The target is a bacterial RNA-binding S4 domain-containing protein.

Target sequence: MQEINIHTEYIKLDQLLKWANIADSGAFAKLIIQNGDVKVNGEVVLSRGKKIYKGDIIEVNGVGSFKVV

Starting nanobody, numbered sequentially: QVQLQESGGGLVQAGGSLRLSCTTSGRTSGLFVVSWFRQAPGEEREFVGAILIRTGRTYYADSVKGRFTISRDNAKNTFYLQMNSLKTEDTAVYYCAALQLDPGSESLIAEKYWGQGTQVTVSS

Modelled complex:
Amino acid sequence: MQEINIHTEYIKLDQLLKWANIADSGAFAKLIIQNGDVKVNGEVVLSRGKKIYKGDIIEVNGVGSFKVV
Amino acid sequence: QVQLQESGGGLVQAGGSLRLSCTTSGRTSGLFVVSWFRQAPGEEREFVGAILIRTGRTYYADSVKGRFTISRDNAKNTFYLQMNSLKTEDTAVYYCAALQLDPGSESLIAEKYWGQGTQVTVSS
């Protein structure tokens, strides 16, 4: 499982996708989240402001799964 | 590693249509998103739409939804932006961009690559 390294206690989901270059813009990050294409720890998340902590697992439909570290 | 080249820009009257092409070459393994952006003079680069390579699912900015369509020609490694019902507000330099995963990386660092841009001018 690929890892995304963050340097803070948490990061908002849309910021995480941009930070890791999974989404190449805030607008694209918003769209994939709001279309239900992102799961956090196995559950679909529709909120782009969802706080993501180290240890969380992110699944992006059509891209892959990633562990935040 | 992936190389991108846009073509198909030009002058078109409002209400008209134009199709842009983005040709991919070089190493294409790990490519997972192709996107279109545009930049009008004095403005920031704006997301237009994207296609996920694996699934073919497409996404569009609200300003172009219903008028623009992204598609792919797998035989030619080419992605298209079909622009219909063009407005003067669509005048911009259009860029294709791609995100490509590094297959050997221990940490995820996708690389972003850009084409050179193609000018679209919509006259009233």

All structures and binding effects described here are computed predictions, not measurements.

## Step 1: Val33

Serine in place of Val33, in the binder's CDR1, is predicted to be advantageous. Valine rests against the target's Phe28, whereas serine only grazes the ring, so a smaller side chain may give it more room. Ser33 becomes part of the parent sequence, the best design so far.

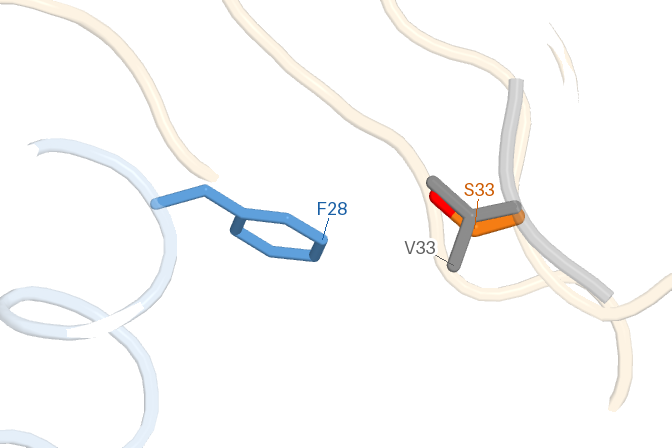
Serine (orange) in place of Val33 (gray), beside the target's Phe28 (blue). Only one of the repeated predictions is pictured each time, with dashes for its possible hydrogen bonds; only those that persist from model to model count as bonds in the text.

## Step 2: Ser35

Histidine in place of Ser35 is predicted to be damaging. It keeps this CDR1 position's hydrogen bond to the target's Asp24 and adds packing against Asp24 and Phe28. The contacts do not explain the loss, and the parent sequence keeps serine.

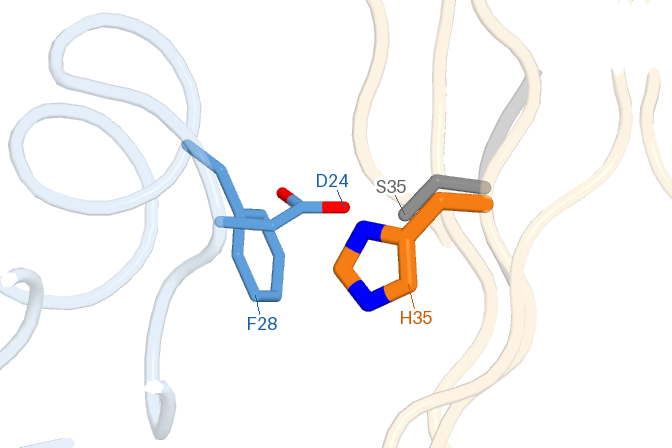
Histidine in place of Ser35, with target Asp24 and Phe28.

## Step 3: Phe32

With tyrosine in place of Phe32 in CDR1, the predicted effect is strongly damaging. Phenylalanine lies against the target's Ile22 and Val63, while the variant cannot be placed reliably. This hydrophobic patch may have no partner for the added hydroxyl.

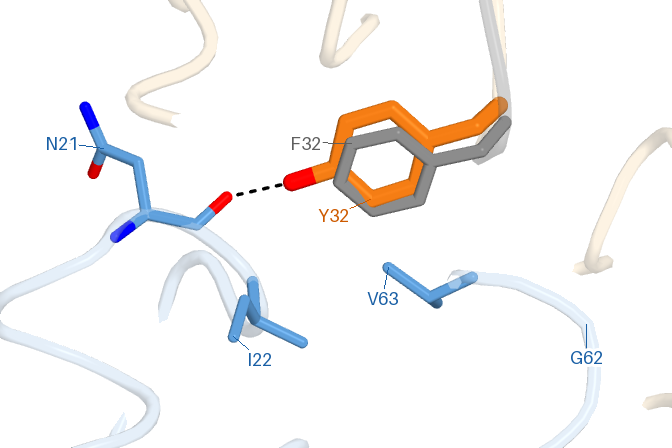
Tyrosine in place of Phe32, with target Asn21, Ile22, Gly62 and Val63.

## Step 4: Lys112

In CDR3, asparagine in place of Lys112 is predicted to be severely damaging. Lysine lies along the target's Asp24 and hydrogen-bonds to its backbone, and the variant yields no dependable complex. In this parent sequence, the shorter reach of asparagine may matter.

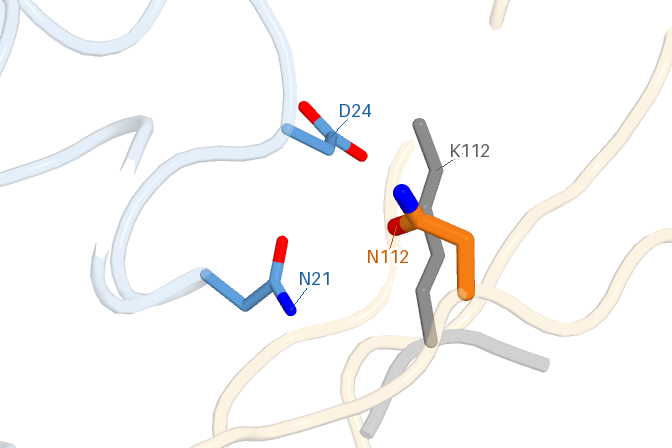
Asparagine in place of Lys112, with target Asn21 and Asp24.

## Step 5: Leu99

Tyrosine in place of Leu99 is predicted to be strongly damaging. This CDR3 leucine meets the target's Ala23 and Asp24; tyrosine keeps only Asp24, adding a hydrogen bond to it. CDR3 gains hydrogen bonds to the target's Gln2, Glu3 and Asn5, but the binder's Ser35 loses its bond to Asp24, and its Phe37 leaves the target's Asp24 and Ser25. The larger ring probably disturbs the fit around that loop.

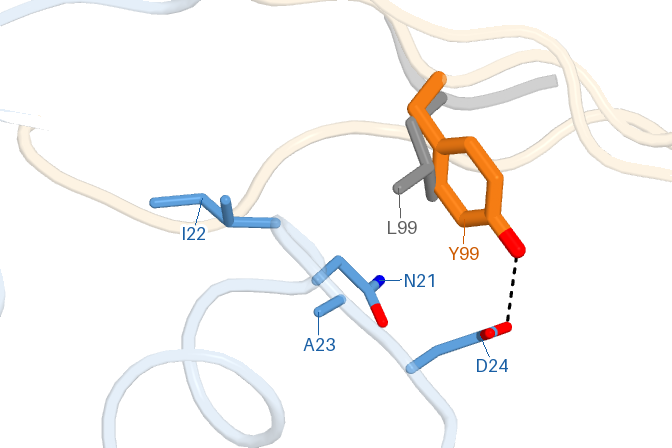
Tyrosine in place of Leu99, with target Asn21 through Asp24.

## Step 6: Ala97

Putting phenylalanine in place of Ala97 is predicted to be highly damaging. Alanine, at the base of CDR3, just brushes the target's Asp24. The variant has no convincing binding mode, perhaps because a ring cannot fit there.

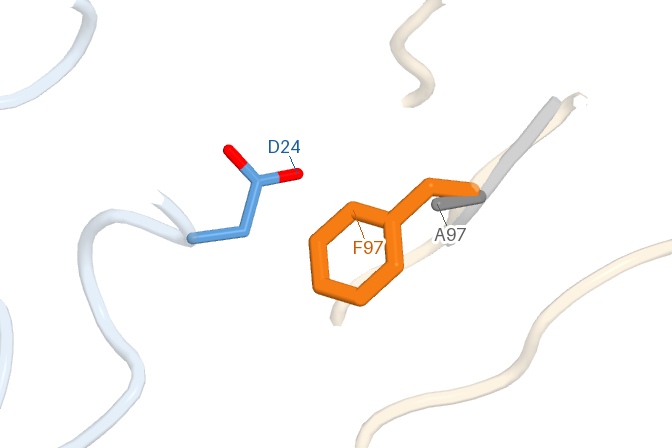
Phenylalanine in place of Ala97, overlaid on the parent's pose beside target Asp24.

## Step 7: Arg54 and Tyr59

Together, phenylalanine in place of Arg54 and asparagine in place of Tyr59 are predicted to be severely damaging. In the parent's CDR2, Arg54 touches the target's Gly62, while Tyr59 covers the target helix at Phe28, Leu31, Ile32 and Asn35 and hydrogen-bonds to Asp37. No reliable complex emerges, and neither substitution can be blamed alone.

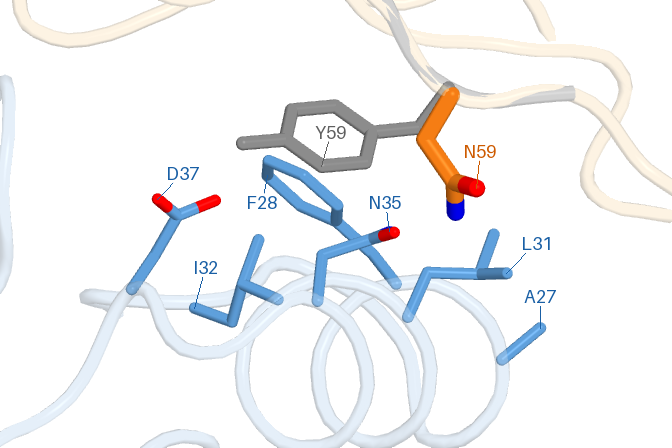
Asparagine in place of Tyr59, overlaid on the parent's pose near target Phe28, Leu31, Ile32, Asn35 and Asp37.

## Step 8: Leu52

Methionine in place of Leu52 is predicted to be strongly advantageous. This CDR2 leucine contacts the target's Phe28, whereas methionine reaches Gly62 and Val63. The binder's Ser33 also settles against Phe28, and its Thr55 meets the target's Asn61. A flexible, unbranched hydrophobic chain seems to fit better between the target's helix and these residues. Met52 is carried forward.

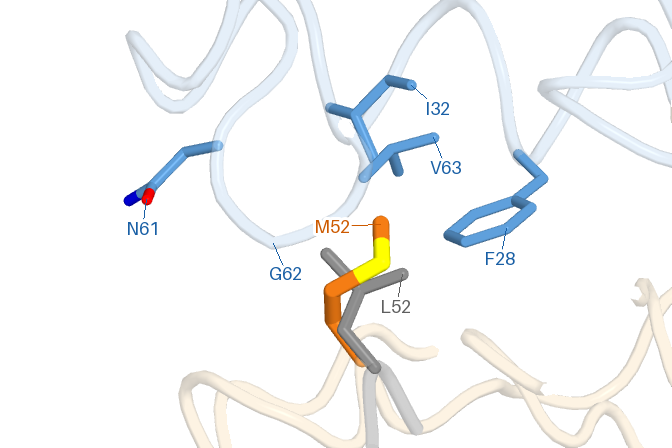
Methionine in place of Leu52, with target Phe28, Ile32, Asn61, Gly62 and Val63.

## Step 9: Phe32

For tryptophan in place of Phe32, the prediction is a strongly damaging effect. Both rings contact the target's Ile22 and Val63. Elsewhere, the binder's Met52 gains the target's Ile32, and its Ala110 loses packing against Asn21. These shifts hardly explain so large a loss, though the tyrosine result also suggests a site sized for phenylalanine.

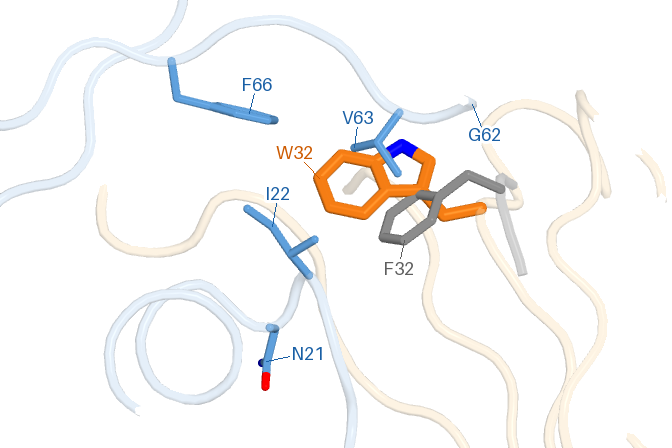
Tryptophan in place of Phe32, with target Ile22, Val63 and Phe66.

## Step 10: Arg57 and Ile109

Histidine in place of Arg57, combined with methionine in place of Ile109, is predicted to be damaging. In CDR2, histidine still hydrogen-bonds to the target's Asn35 but lacks arginine's salt bridge to Asp37. In CDR3, methionine keeps isoleucine's contact with the target's Ala20, adds a backbone hydrogen bond there and reaches Ile22, Gly64 and Phe66. The lost charge pair may outweigh these gains, but neither substitution is tested separately.

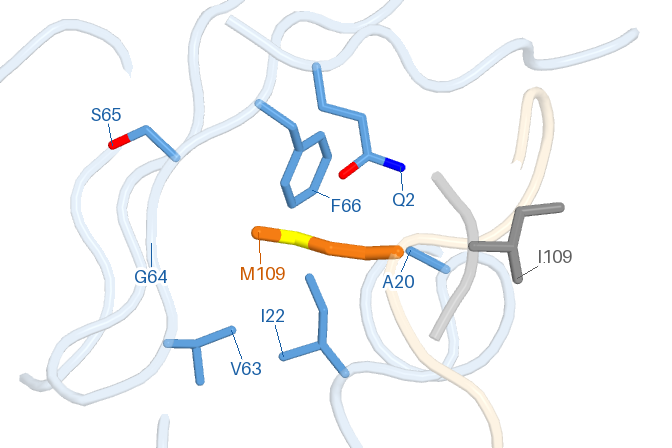
Methionine in place of Ile109, with target Ala20, Ile22, Gly64 and Phe66.

## Step 11: Ser107 and Lys112

Isoleucine in place of Ser107 and asparagine in place of Lys112, both in CDR3, are jointly predicted to be advantageous. Serine has no lasting contact, and isoleucine only skims the target's Gln2, Glu3 and Asn5. Asparagine trades lysine's packing against the target's Asp24 for faint contact with Asn21 and Asp24. The binder's Asp102 and Ser105 gain backbone hydrogen bonds to the target's Gln2, and its Met52 replaces Tyr59 against the target's Ile32.

The benefit may come from a repositioned CDR3. Since Asn112 alone is severely damaging in step 4, its effect appears to depend on the surrounding sequence. Both substitutions enter the parent sequence.

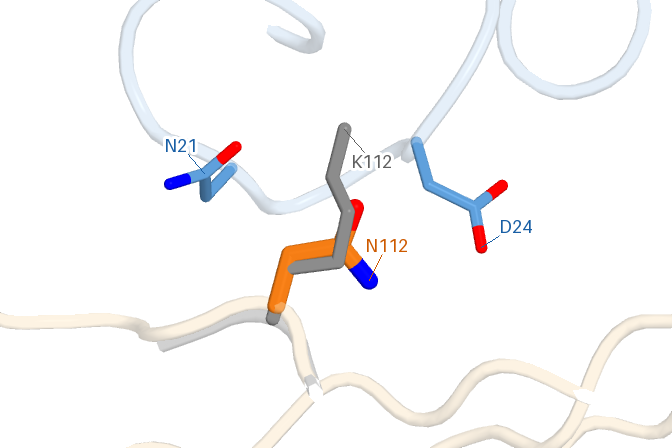
Asparagine in place of Lys112, with target Asn21 and Asp24.

## Step 12: Met52

Aspartate in place of Met52 is predicted to be severely damaging. Methionine spans the target's Ile32, Gly62 and Val63, and the variant finds no reliable placement. Burying a short, charged side chain against this nonpolar surface is probably costly.

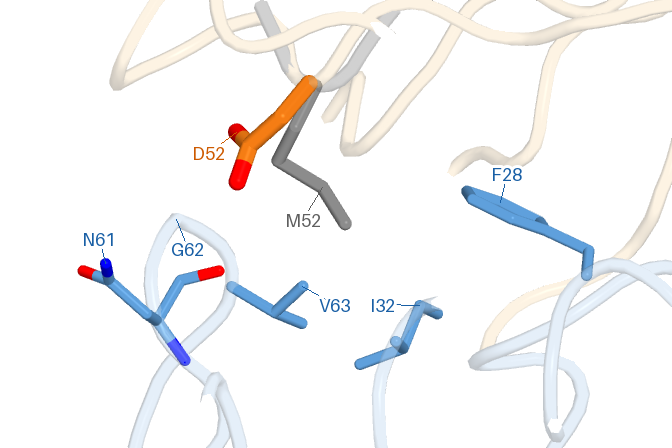
Aspartate in place of Met52, overlaid on the parent's pose near target Ile32, Gly62 and Val63.

## Step 13: Tyr59 and Leu99

The pairing of glycine in place of Tyr59 with glutamine in place of Leu99 is predicted to be highly damaging. It removes the ring that covers the target helix and puts a polar group where leucine meets the target's Asn21, Ala23 and Asp24. The modelled complex is uncertain, and either substitution could be responsible.

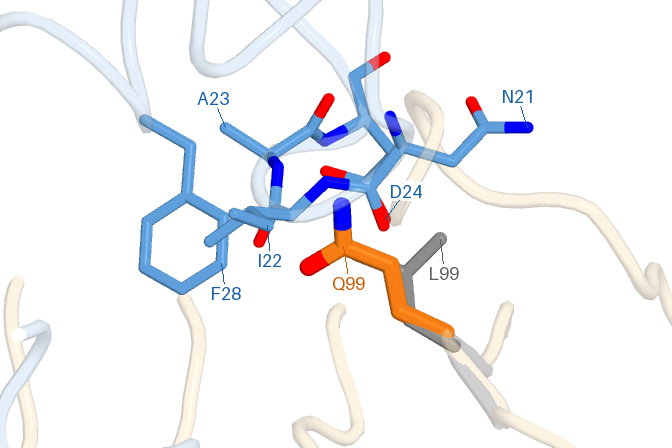
Glutamine in place of Leu99, overlaid on the parent's pose near target Asn21 through Asp24 and Phe28.

## Step 14: Leu99

In the current parent sequence, tyrosine in place of Leu99 is predicted to be strongly damaging. As in step 5, it gains a hydrogen bond to the target's Asp24 but loses Ala23. The binder also gains contacts from Tyr59 to the target's Ile32 and from Leu108 to Ala20, while losing those from Ser33 to Phe28 and from Met52 to Gly62. The repeated result suggests that the ring itself fits poorly.

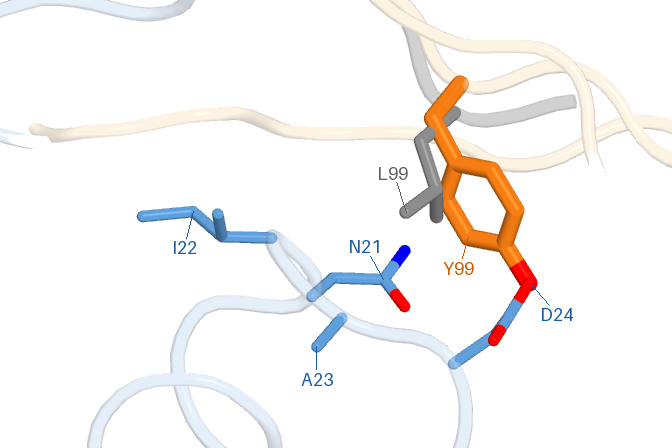
Tyrosine in place of Leu99, with target Asn21 through Asp24.

## Step 15: Ser33

Glycine in place of Ser33 is predicted to be highly damaging. Serine's contact with the target's Phe28 disappears, and the binder's Leu99 meets that ring while leaving the target's Asn21 and Ala23. Taken with step 1, this suggests that a small side chain suits the position better than valine or none at all.

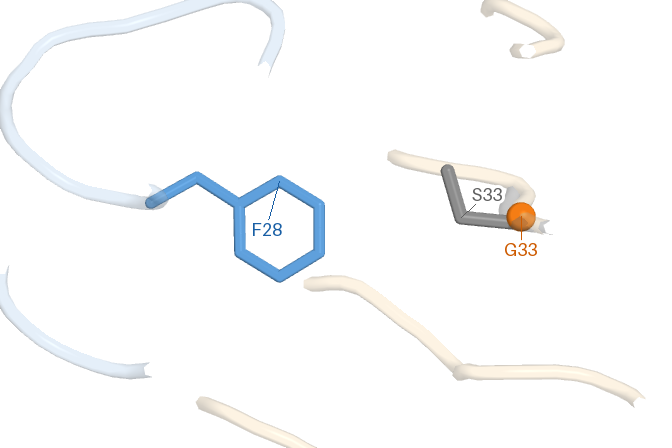
Glycine in place of Ser33, with target Phe28.

## Step 16: Tyr59

With histidine in place of Tyr59, the predicted effect is severely damaging. Tyrosine lies across the target's Phe28, Leu31 and Asn35 and hydrogen-bonds to Asp37, whereas the variant has no well-defined binding mode. The smaller, more polar ring probably cannot both cover the helix and reach the aspartate.

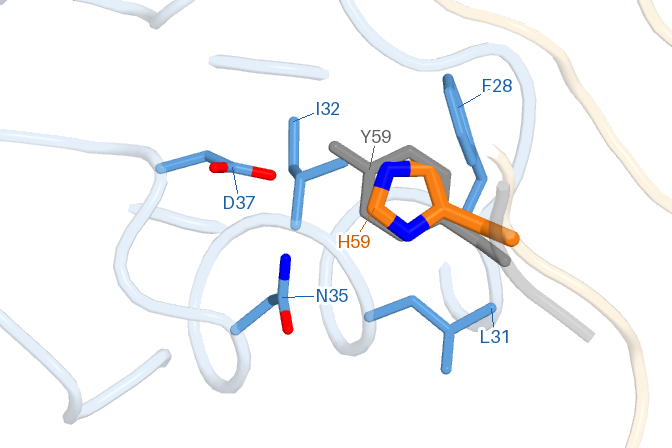
Histidine in place of Tyr59, with target Phe28, Leu31, Ile32, Asn35 and Asp37.

## Step 17: Arg57 and Asp102

Tyrosine in place of Arg57 plus proline in place of Asp102 is predicted to be strongly damaging. Tyrosine cannot form arginine's salt bridge with the target's Asp37, and proline may distort the CDR3 backbone where it bonds to the target's Gln2. The variant gives no trustworthy complex, and the two effects cannot be separated.

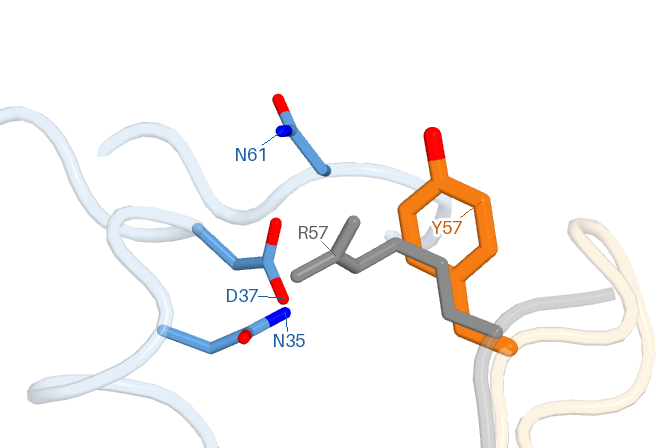
Tyrosine in place of Arg57, with target Asn35, Asp37 and Asn61.

## Step 18: Ala50 and Leu101

Tryptophan in place of Ala50 and tyrosine in place of Leu101 are together predicted to be severely damaging. The CDR2 alanine sits directly against the target's Phe28, while the CDR3 leucine only brushes Gln2, Val63 and Phe66. The variant cannot be positioned with confidence. Crowding at Phe28 is plausible, though the tyrosine may also contribute.

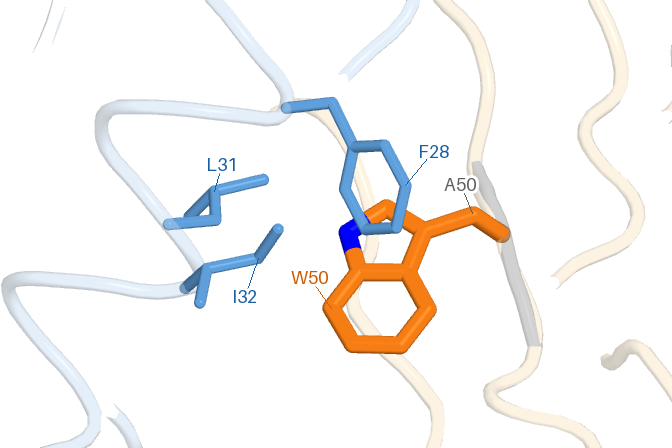
Tryptophan in place of Ala50, overlaid on the parent's pose near target Phe28, Leu31 and Ile32.

## The best design and what the target favors

The best design comes from step 11. It carries Ser33, Met52, Ile107 and Asn112, a combination predicted to be strongly advantageous over the start.

Final sequence: QVQLQESGGGLVQAGGSLRLSCTTSGRTSGLFSVSWFRQAPGEEREFVGAIMIRTGRTYYADSVKGRFTISRDNAKNTFYLQMNSLKTEDTAVYYCAALQLDPGSEILIAENYWGQGTQVTVSS

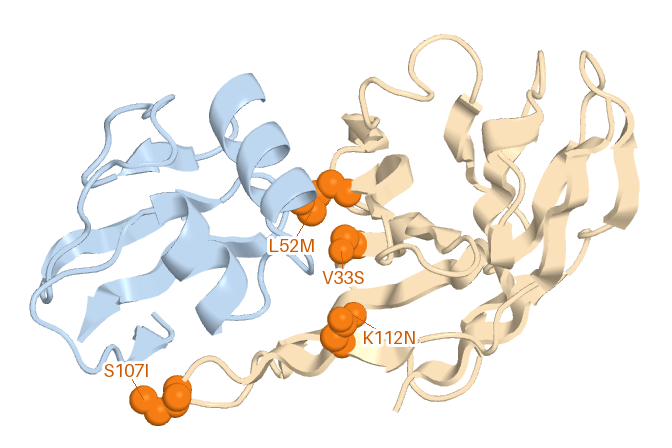
The final complex, with the target pale blue, the binder pale orange and side chains that differ from the start as orange spheres.

The predictions favor a binder that surrounds the target's Phe28 with small side chains at positions 33 and 50 and the aromatic rings of Phe47 and Tyr59. Near the target's Val63, they favor phenylalanine at binder position 32 and a flexible, hydrophobic methionine at 52. The target's Asp24 loop is met by the binder's Ser35, Phe37 and Leu99, and its Asp37 by Arg57 and Tyr59. CDR3 adds backbone hydrogen bonds to the target's Gln2, Glu3 and Asn21.

In the binder, the predictions disfavor larger side chains at 32, 35, 97 and 99, glycine at 33, a negative charge at 52 and replacement of Tyr59. Changes to Ala50 and Arg57 also look risky, though they are tested only in pairs. Added contacts alone do not make a better design, and preserving the fit around the target's Asp24 and Phe28 appears to matter more.